The target is mercuric reductase from Actinomycetes, possibly a single domain of it, and the binder is a nanobody of 112 residues. All structures and outcomes here come from computational predictions assessed at the binding interface, not from measurement.

Target sequence: MAKSKPRALRLQVQGMSCIGCEQRIGTALRRLDGVVEASADHLTGEVRVRFDPTGTDRGALVERIVLAGYTVEADNATDTNIDTDNDSVPVERGDR

Starting nanobody: EVQLVESGGGLVQAGGSLRLSCVASGIDVEDSALAWYRQPPGNERDWVATIVRGQRVSADSVKGRFTVSRDNAKNTLYLQMNSLEPEDTATYYCWDFKNKIWGQGTLVTVSS

Predicted starting complex, target first:
Amino acid sequence: MAKSKPRALRLQVQGMSCIGCEQRIGTALRRLDGVVEASADHLTGEVRVRFDPTGTDRGALVERIVLAGYTVEADNATDTNIDTDNDSVPVERGDR
Amino acid sequence: EVQLVESGGGLVQAGGSLRLSCVASGIDVEDSALAWYRQPPGNERDWVATIVRGQRVSADSVKGRFTVSRDNAKNTLYLQMNSLEPEDTATYYCWDFKNKIWGQGTLVTVSS
């Protein structure tokens, strides 16, 4: 029996240019066990997820968004990190 | 057969640094979605950082201090941990999202 309440997470996502992208992200997230609600806003880039932490976590949510073809901005402490370079980052994602 | 083997843990003073390694076999790190998790003593396993398609994302609690990276030639995932705090004390695990495989873990102890 799970005692935890659903948690809410907000992510900033790049690469959403239209309503179709919102639906693609929402669909990708809802495929994960434990996702209660998922929505994306292509005008702001915000993705909001409510989820059961016993079934999924932020790492899994990020993984699905990136596999769907979008870039997740690191949290506020990533002011430099992502733009963002390292030794294996594809040019399209790591350098902008 | 997918295997992940972590190493590099140890005892370190607060403010110090460590680099953890996760050597993979049975998958190519370059093409994989991989993460670091940690389990503090007596607590649940907690997400630390993910690398997928070269994109890196980390938890708020370690942001700016920990960096996930990989070396594709050595098929190894790394976690560079800087400015360590006693609260970072935990067993650190490597995770493969696709195959749902954990490594055995490597213990990091940060003394105050």

With each chain numbered sequentially, the nanobody sits against the target's helix from R58 to L67 and the flanking loops. Its CDR2 residues V52, R53, Q55 and V57 cover target V62, V66, L67, T71 and V72, while A33 in CDR1 and F97 in CDR3 meet target E63. From the framework, Y37 hydrogen-bonds to target D57, W47 lies on target R58 and G59, and D60 forms a salt bridge with target R58. Each trial is compared with the reference, the best design so far.

Binder A33 rests against target E63. Does A33S improve binding over the starting design?

Yes, predicted binding improves, and S33 is carried forward. In a shifted pose, serine keeps the packing and adds a hydrogen bond to E63, so its hydroxyl probably gives the carboxylate a partner that alanine cannot.

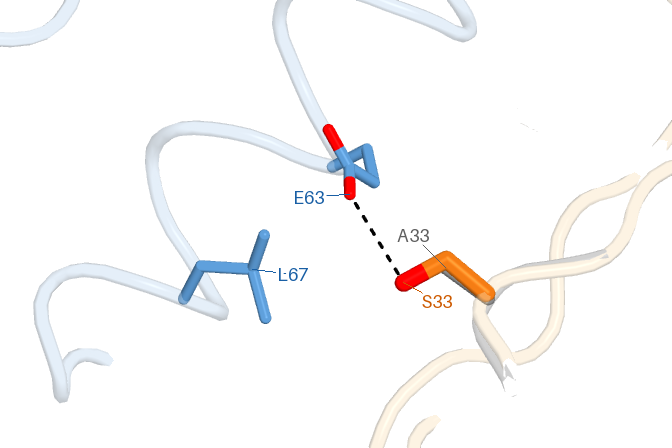
A33S beside target E63 and L67, with the old side chain gray, the new one orange and target residues blue. The close-ups each come from a single predicted structure, whose polar contacts are dashed; the text goes by what most predictions agree on, which may be fewer bonds.

Binder A59, in CDR2, only grazes target R58. True or false: A59G would outperform the reference.

False, the two are predicted to tie, and A59 stays. The pose shifts, but glycine grazes R58 too, suggesting that the methyl group contributes little.

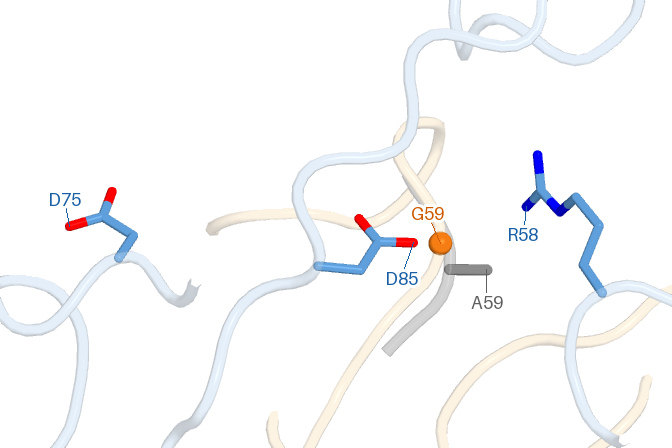
A59G with target R58, D75 and D85.

Binder F97 lies across target G59, A60 and E63. Does F97M make the nanobody a weaker binder?

Yes, a weaker one in the prediction. No reliable pose emerges, so the new contacts are unknown. A flexible methionine may cover this stretch of helix less well than a flat ring.

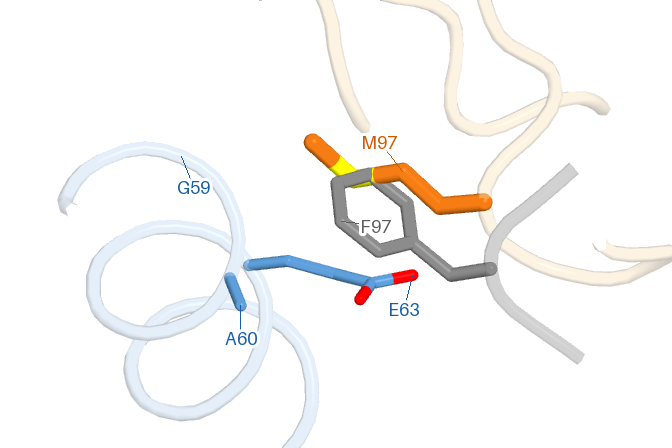
F97M with target G59, A60 and E63.

Binder V52 nestles against target E63, V66 and L67. Is V52P a help, a hindrance or neither?

A predicted hindrance, with the complex left unresolved. Proline restricts the backbone and lacks an amide hydrogen, which may distort CDR2 where it meets the helix.

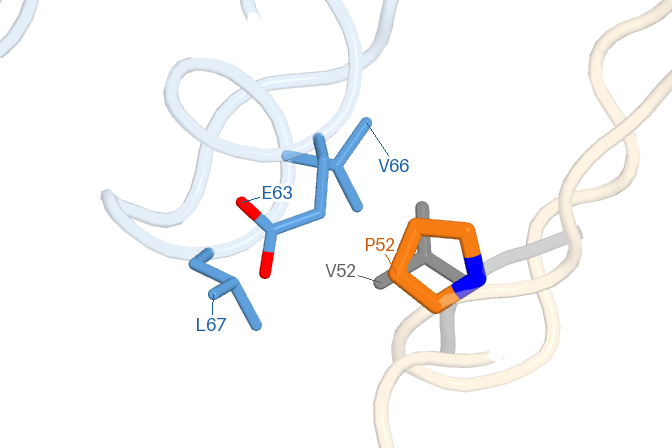
V52P with target E63, V66 and L67.

Binder Q55 touches target V66 and T71 and hydrogen-bonds to the backbone of V72. Does Q55M bind better than the reference?

Yes, computed binding improves, and M55 is kept. Methionine gives up the hydrogen bond but packs against all three residues, while the pose shifts and binder F97 loses touch with target G59. In this setting, extra nonpolar contact may outweigh the lost bond.

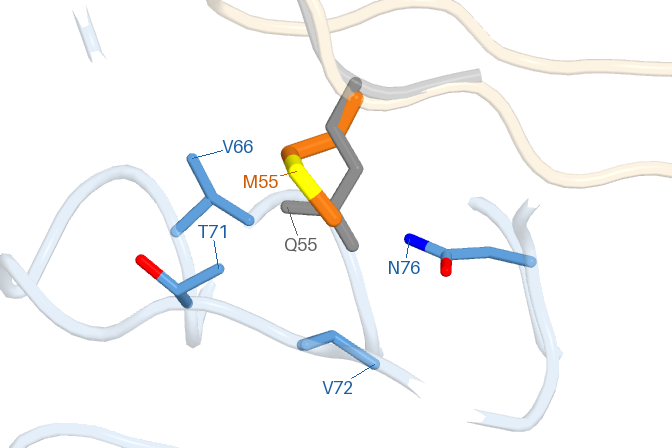
Q55M with target V66, T71, V72 and N76.

Binder V52 now contacts target E63 and V66. True or false: V52A would beat the reference.

False, it is expected to underperform. The nanobody adopts a different pose, with alanine scarcely reaching V66. Valine's branches probably fill space that a lone methyl cannot.

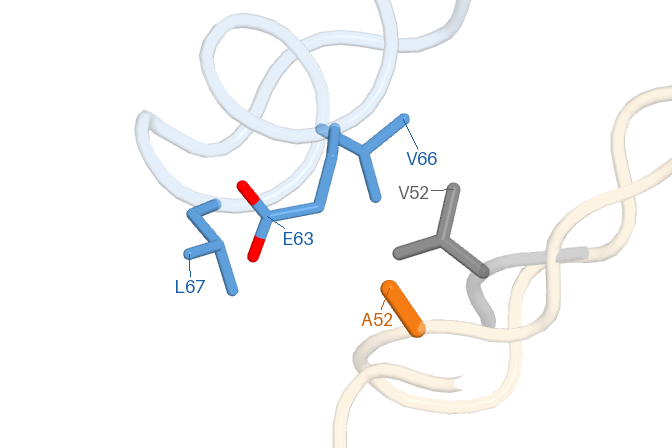
V52A with target E63, V66 and L67.

Binder R53 leans on target V66 and hydrogen-bonds to its backbone. Does R53L weaken binding?

Yes, the predicted loss is large. Leucine finds no lasting contact, although the shifted pose returns binder F97 to target G59. Arginine's reach and hydrogen-bond donors likely suit the exposed carbonyls at the helix end, which leucine cannot satisfy.

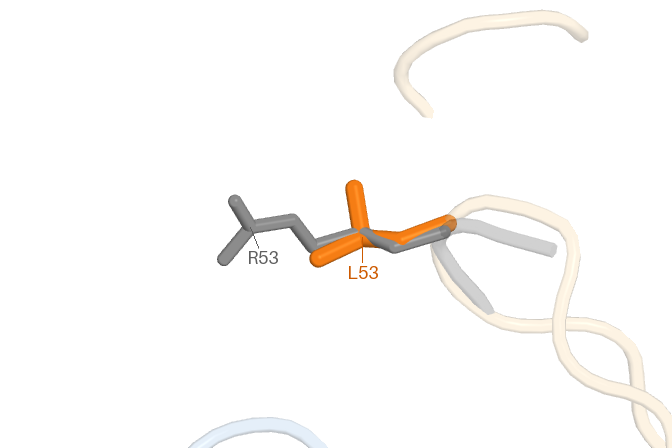
R53L, with no target residue close enough to be drawn.

Binder F97 sits on target A60 and E63. What is the verdict on F97R: help, hindrance or neither?

A severe hindrance in the model, even though arginine, in a shifted pose, forms salt bridges with target D57 and E63 and still touches A60. Exposed charge pairs must compete with water and may not repay the loss of an aromatic face.

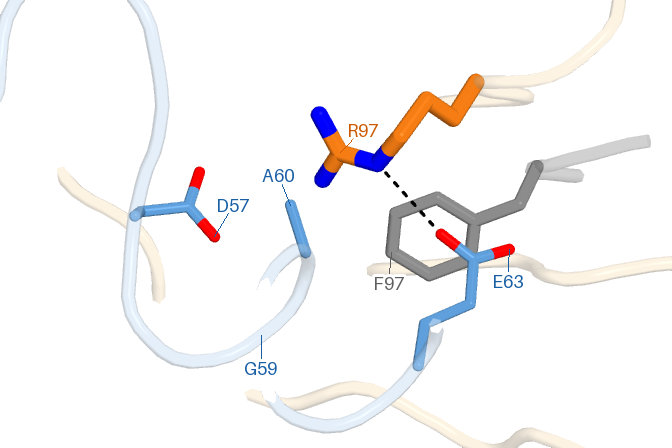
F97R with target D57, G59, A60 and E63.

Binder A59 makes only glancing contact with target R58. Does A59Y improve on the reference?

No, predicted binding declines. The pose changes, and tyrosine holds no consistent contact. Since glycine was tolerated, bulk may be the problem, though the contacts do not show how.

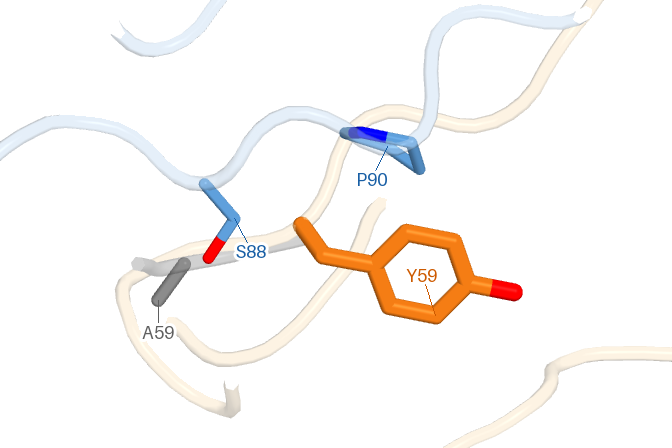
A59Y with target S88 and P90.

Binder V57 packs against target R58, V62 and N76. True or false: V57G would outperform the reference.

False, it is predicted to fall far short, and no dependable pose is found. Removing the side chain probably uncovers target V62 and loosens the binder's backbone.

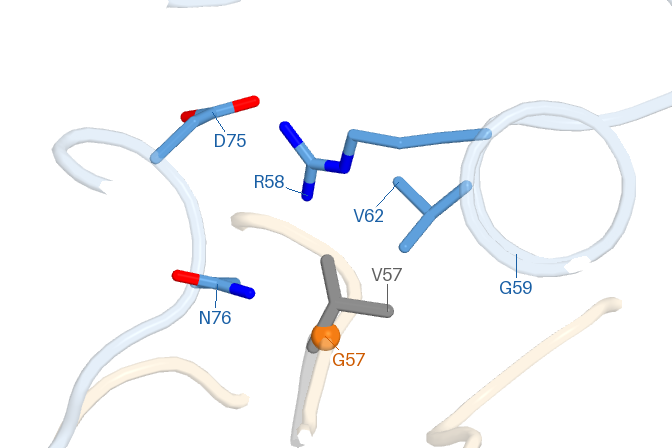
V57G with target R58, G59, V62, D75 and N76.

Binder T50, in CDR2, rests on target G59. Does T50S make for a weaker binder?

Yes, computed binding is weaker. Serine makes no stable contact, and as the pose shifts, binder M55 leaves target T71 and binder D60 loses its salt bridge to target R58. Threonine's methyl may help seat the whole interface.

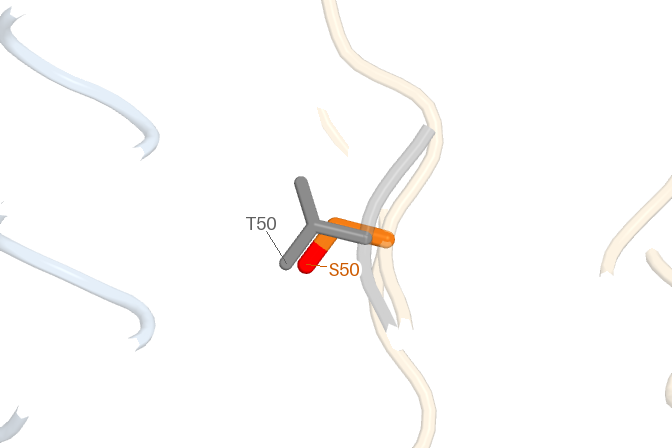
T50S, with no target residue near enough to be shown.

Binder V52 fits against target E63 and V66. Does V52M help, hinder or do neither?

It hinders greatly in the prediction, leaving no trustworthy pose. With proline and alanine also faring worse, this site seems to need valine's compact, branched shape, and methionine may simply be too long.

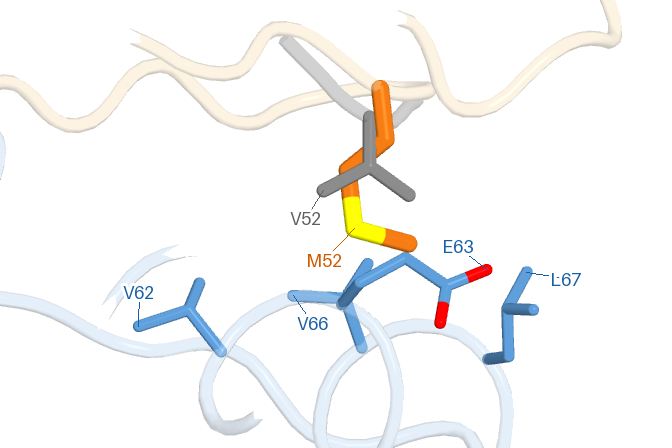
V52M with target V62, E63, V66 and L67.

Binder V57 lies among target R58, V62 and N76. Does V57F bind better than the reference?

Yes, modelled binding improves, and F57 is carried forward. The ring packs against target V62, V66 and V72, probably covering this nonpolar patch more fully than valine does. The pose shifts, so that binder R53 gains contact with target L67 while binder M55 loses target V72.

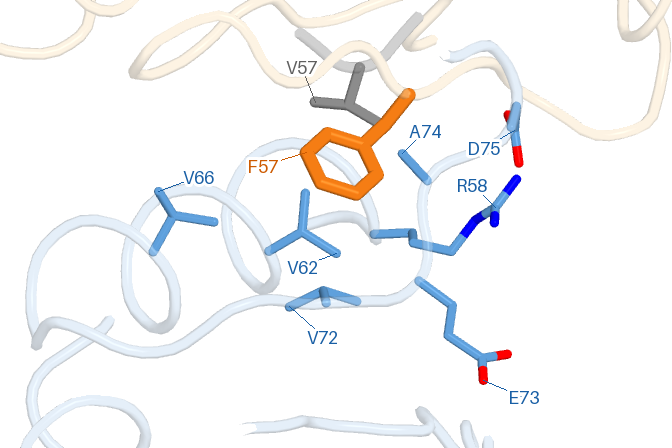
V57F with target R58, V62, V66 and V72 to D75.

Binder F97 covers target A60 and E63. True or false: F97Y would surpass the reference.

False, the prediction is a tie, and F97 stays. In a shifted pose, tyrosine packs on target G59, A60 and E63 and hydrogen-bonds to the G59 backbone. Keeping the ring seems to matter more than adding the bond.

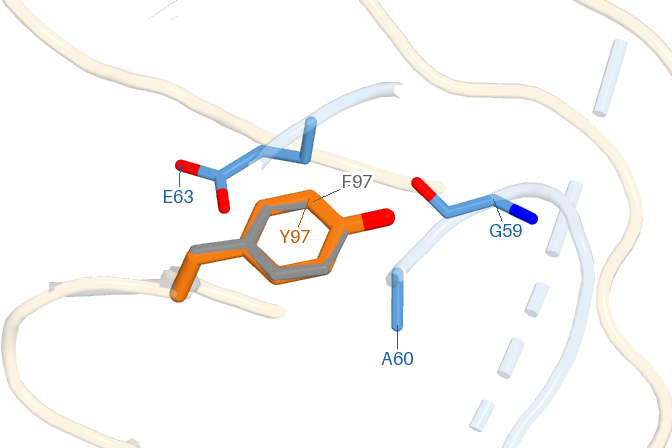
F97Y with target G59, A60 and E63.

Binder M55 now touches just target V66 and T71. Does M55Q, restoring the original residue, weaken binding?

No, it is predicted to strengthen it, and Q55 is kept. The pose shifts, and glutamine retains both contacts while hydrogen-bonding to the backbone of target Y70 and V72. The preference here seems to depend on the neighbours: with binder F57 covering V72, methionine's packing may be worth less than two hydrogen bonds.

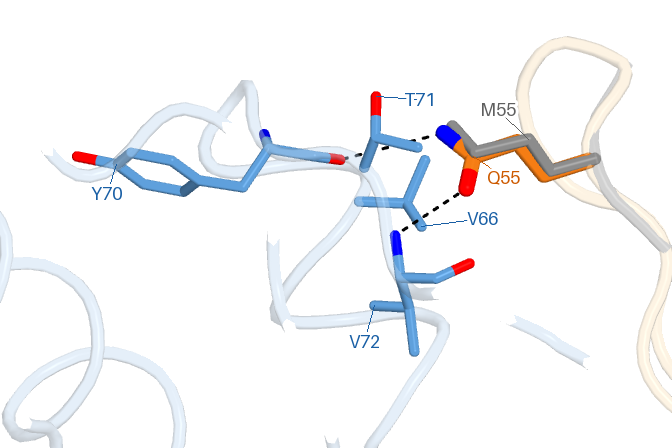
M55Q with target V66, Y70, T71 and V72.

In CDR2, binder G54 has no regular contact and binder S58 hydrogen-bonds through its backbone to target R58, while in CDR3, F97 lies on target G59, A60 and E63. Is G54D+S58Y+F97Y a help, a hindrance or neither?

A predicted help, and all three mutations are kept. D54 makes no persistent contact, Y58 preserves the backbone bond, and Y97 retains the packing and adds a hydrogen bond to the backbone of target G59. F97Y alone only tied with an earlier reference, so no single mutation can take the credit, and the contacts leave the gain unexplained.

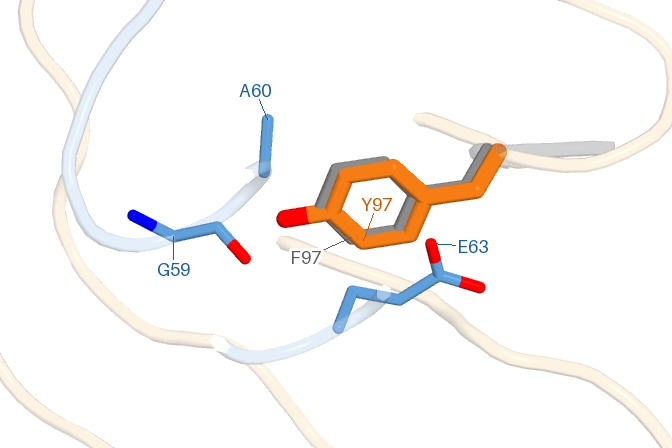
F97Y, as part of G54D+S58Y+F97Y, with target G59, A60 and E63.

The best design overall carries A33S+G54D+V57F+S58Y+F97Y. It has a confidently modelled interface and is predicted to bind far better than the starting nanobody.

Final sequence: EVQLVESGGGLVQAGGSLRLSCVASGIDVEDSSLAWYRQPPGNERDWVATIVRDQRFYADSVKGRFTVSRDNAKNTLYLQMNSLEPEDTATYYCWDYKNKIWGQGTLVTVSS

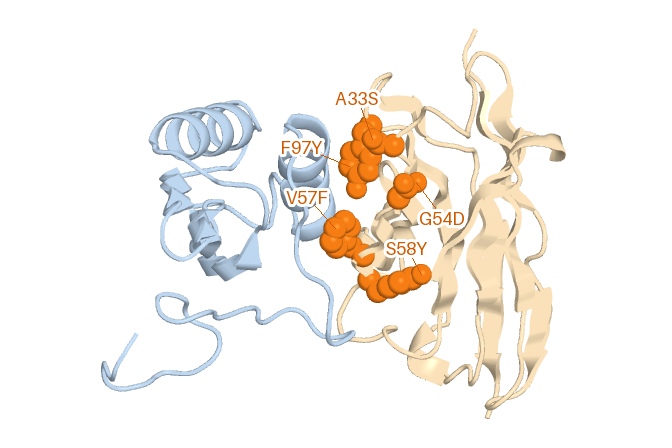
The whole final complex, with the target pale blue, the binder pale orange and side chains that differ from the start as orange spheres.

What does this target want from a binder?

The predictions favor close-fitting nonpolar cover for its helix: phenylalanine at binder position 57 over target V62, V66 and V72, valine at 52, threonine at 50, and phenylalanine or tyrosine at 97 over target G59, A60 and E63. Around this core they favor hydrogen-bond donors: serine at binder position 33 for target E63, arginine at 53 for the helix end and, once F57 is present, glutamine at 55 for the backbone of target Y70 and V72. Binder Y37, W47 and D60 hold the region around target D57 and R58 in both the starting and final designs, though no trial tests them.

The predictions argue against trimming binder positions 50, 52 or 57, placing proline or methionine at 52, leucine at 53 or a bulky ring at 59, and giving up the ring at 97, even in exchange for salt bridges.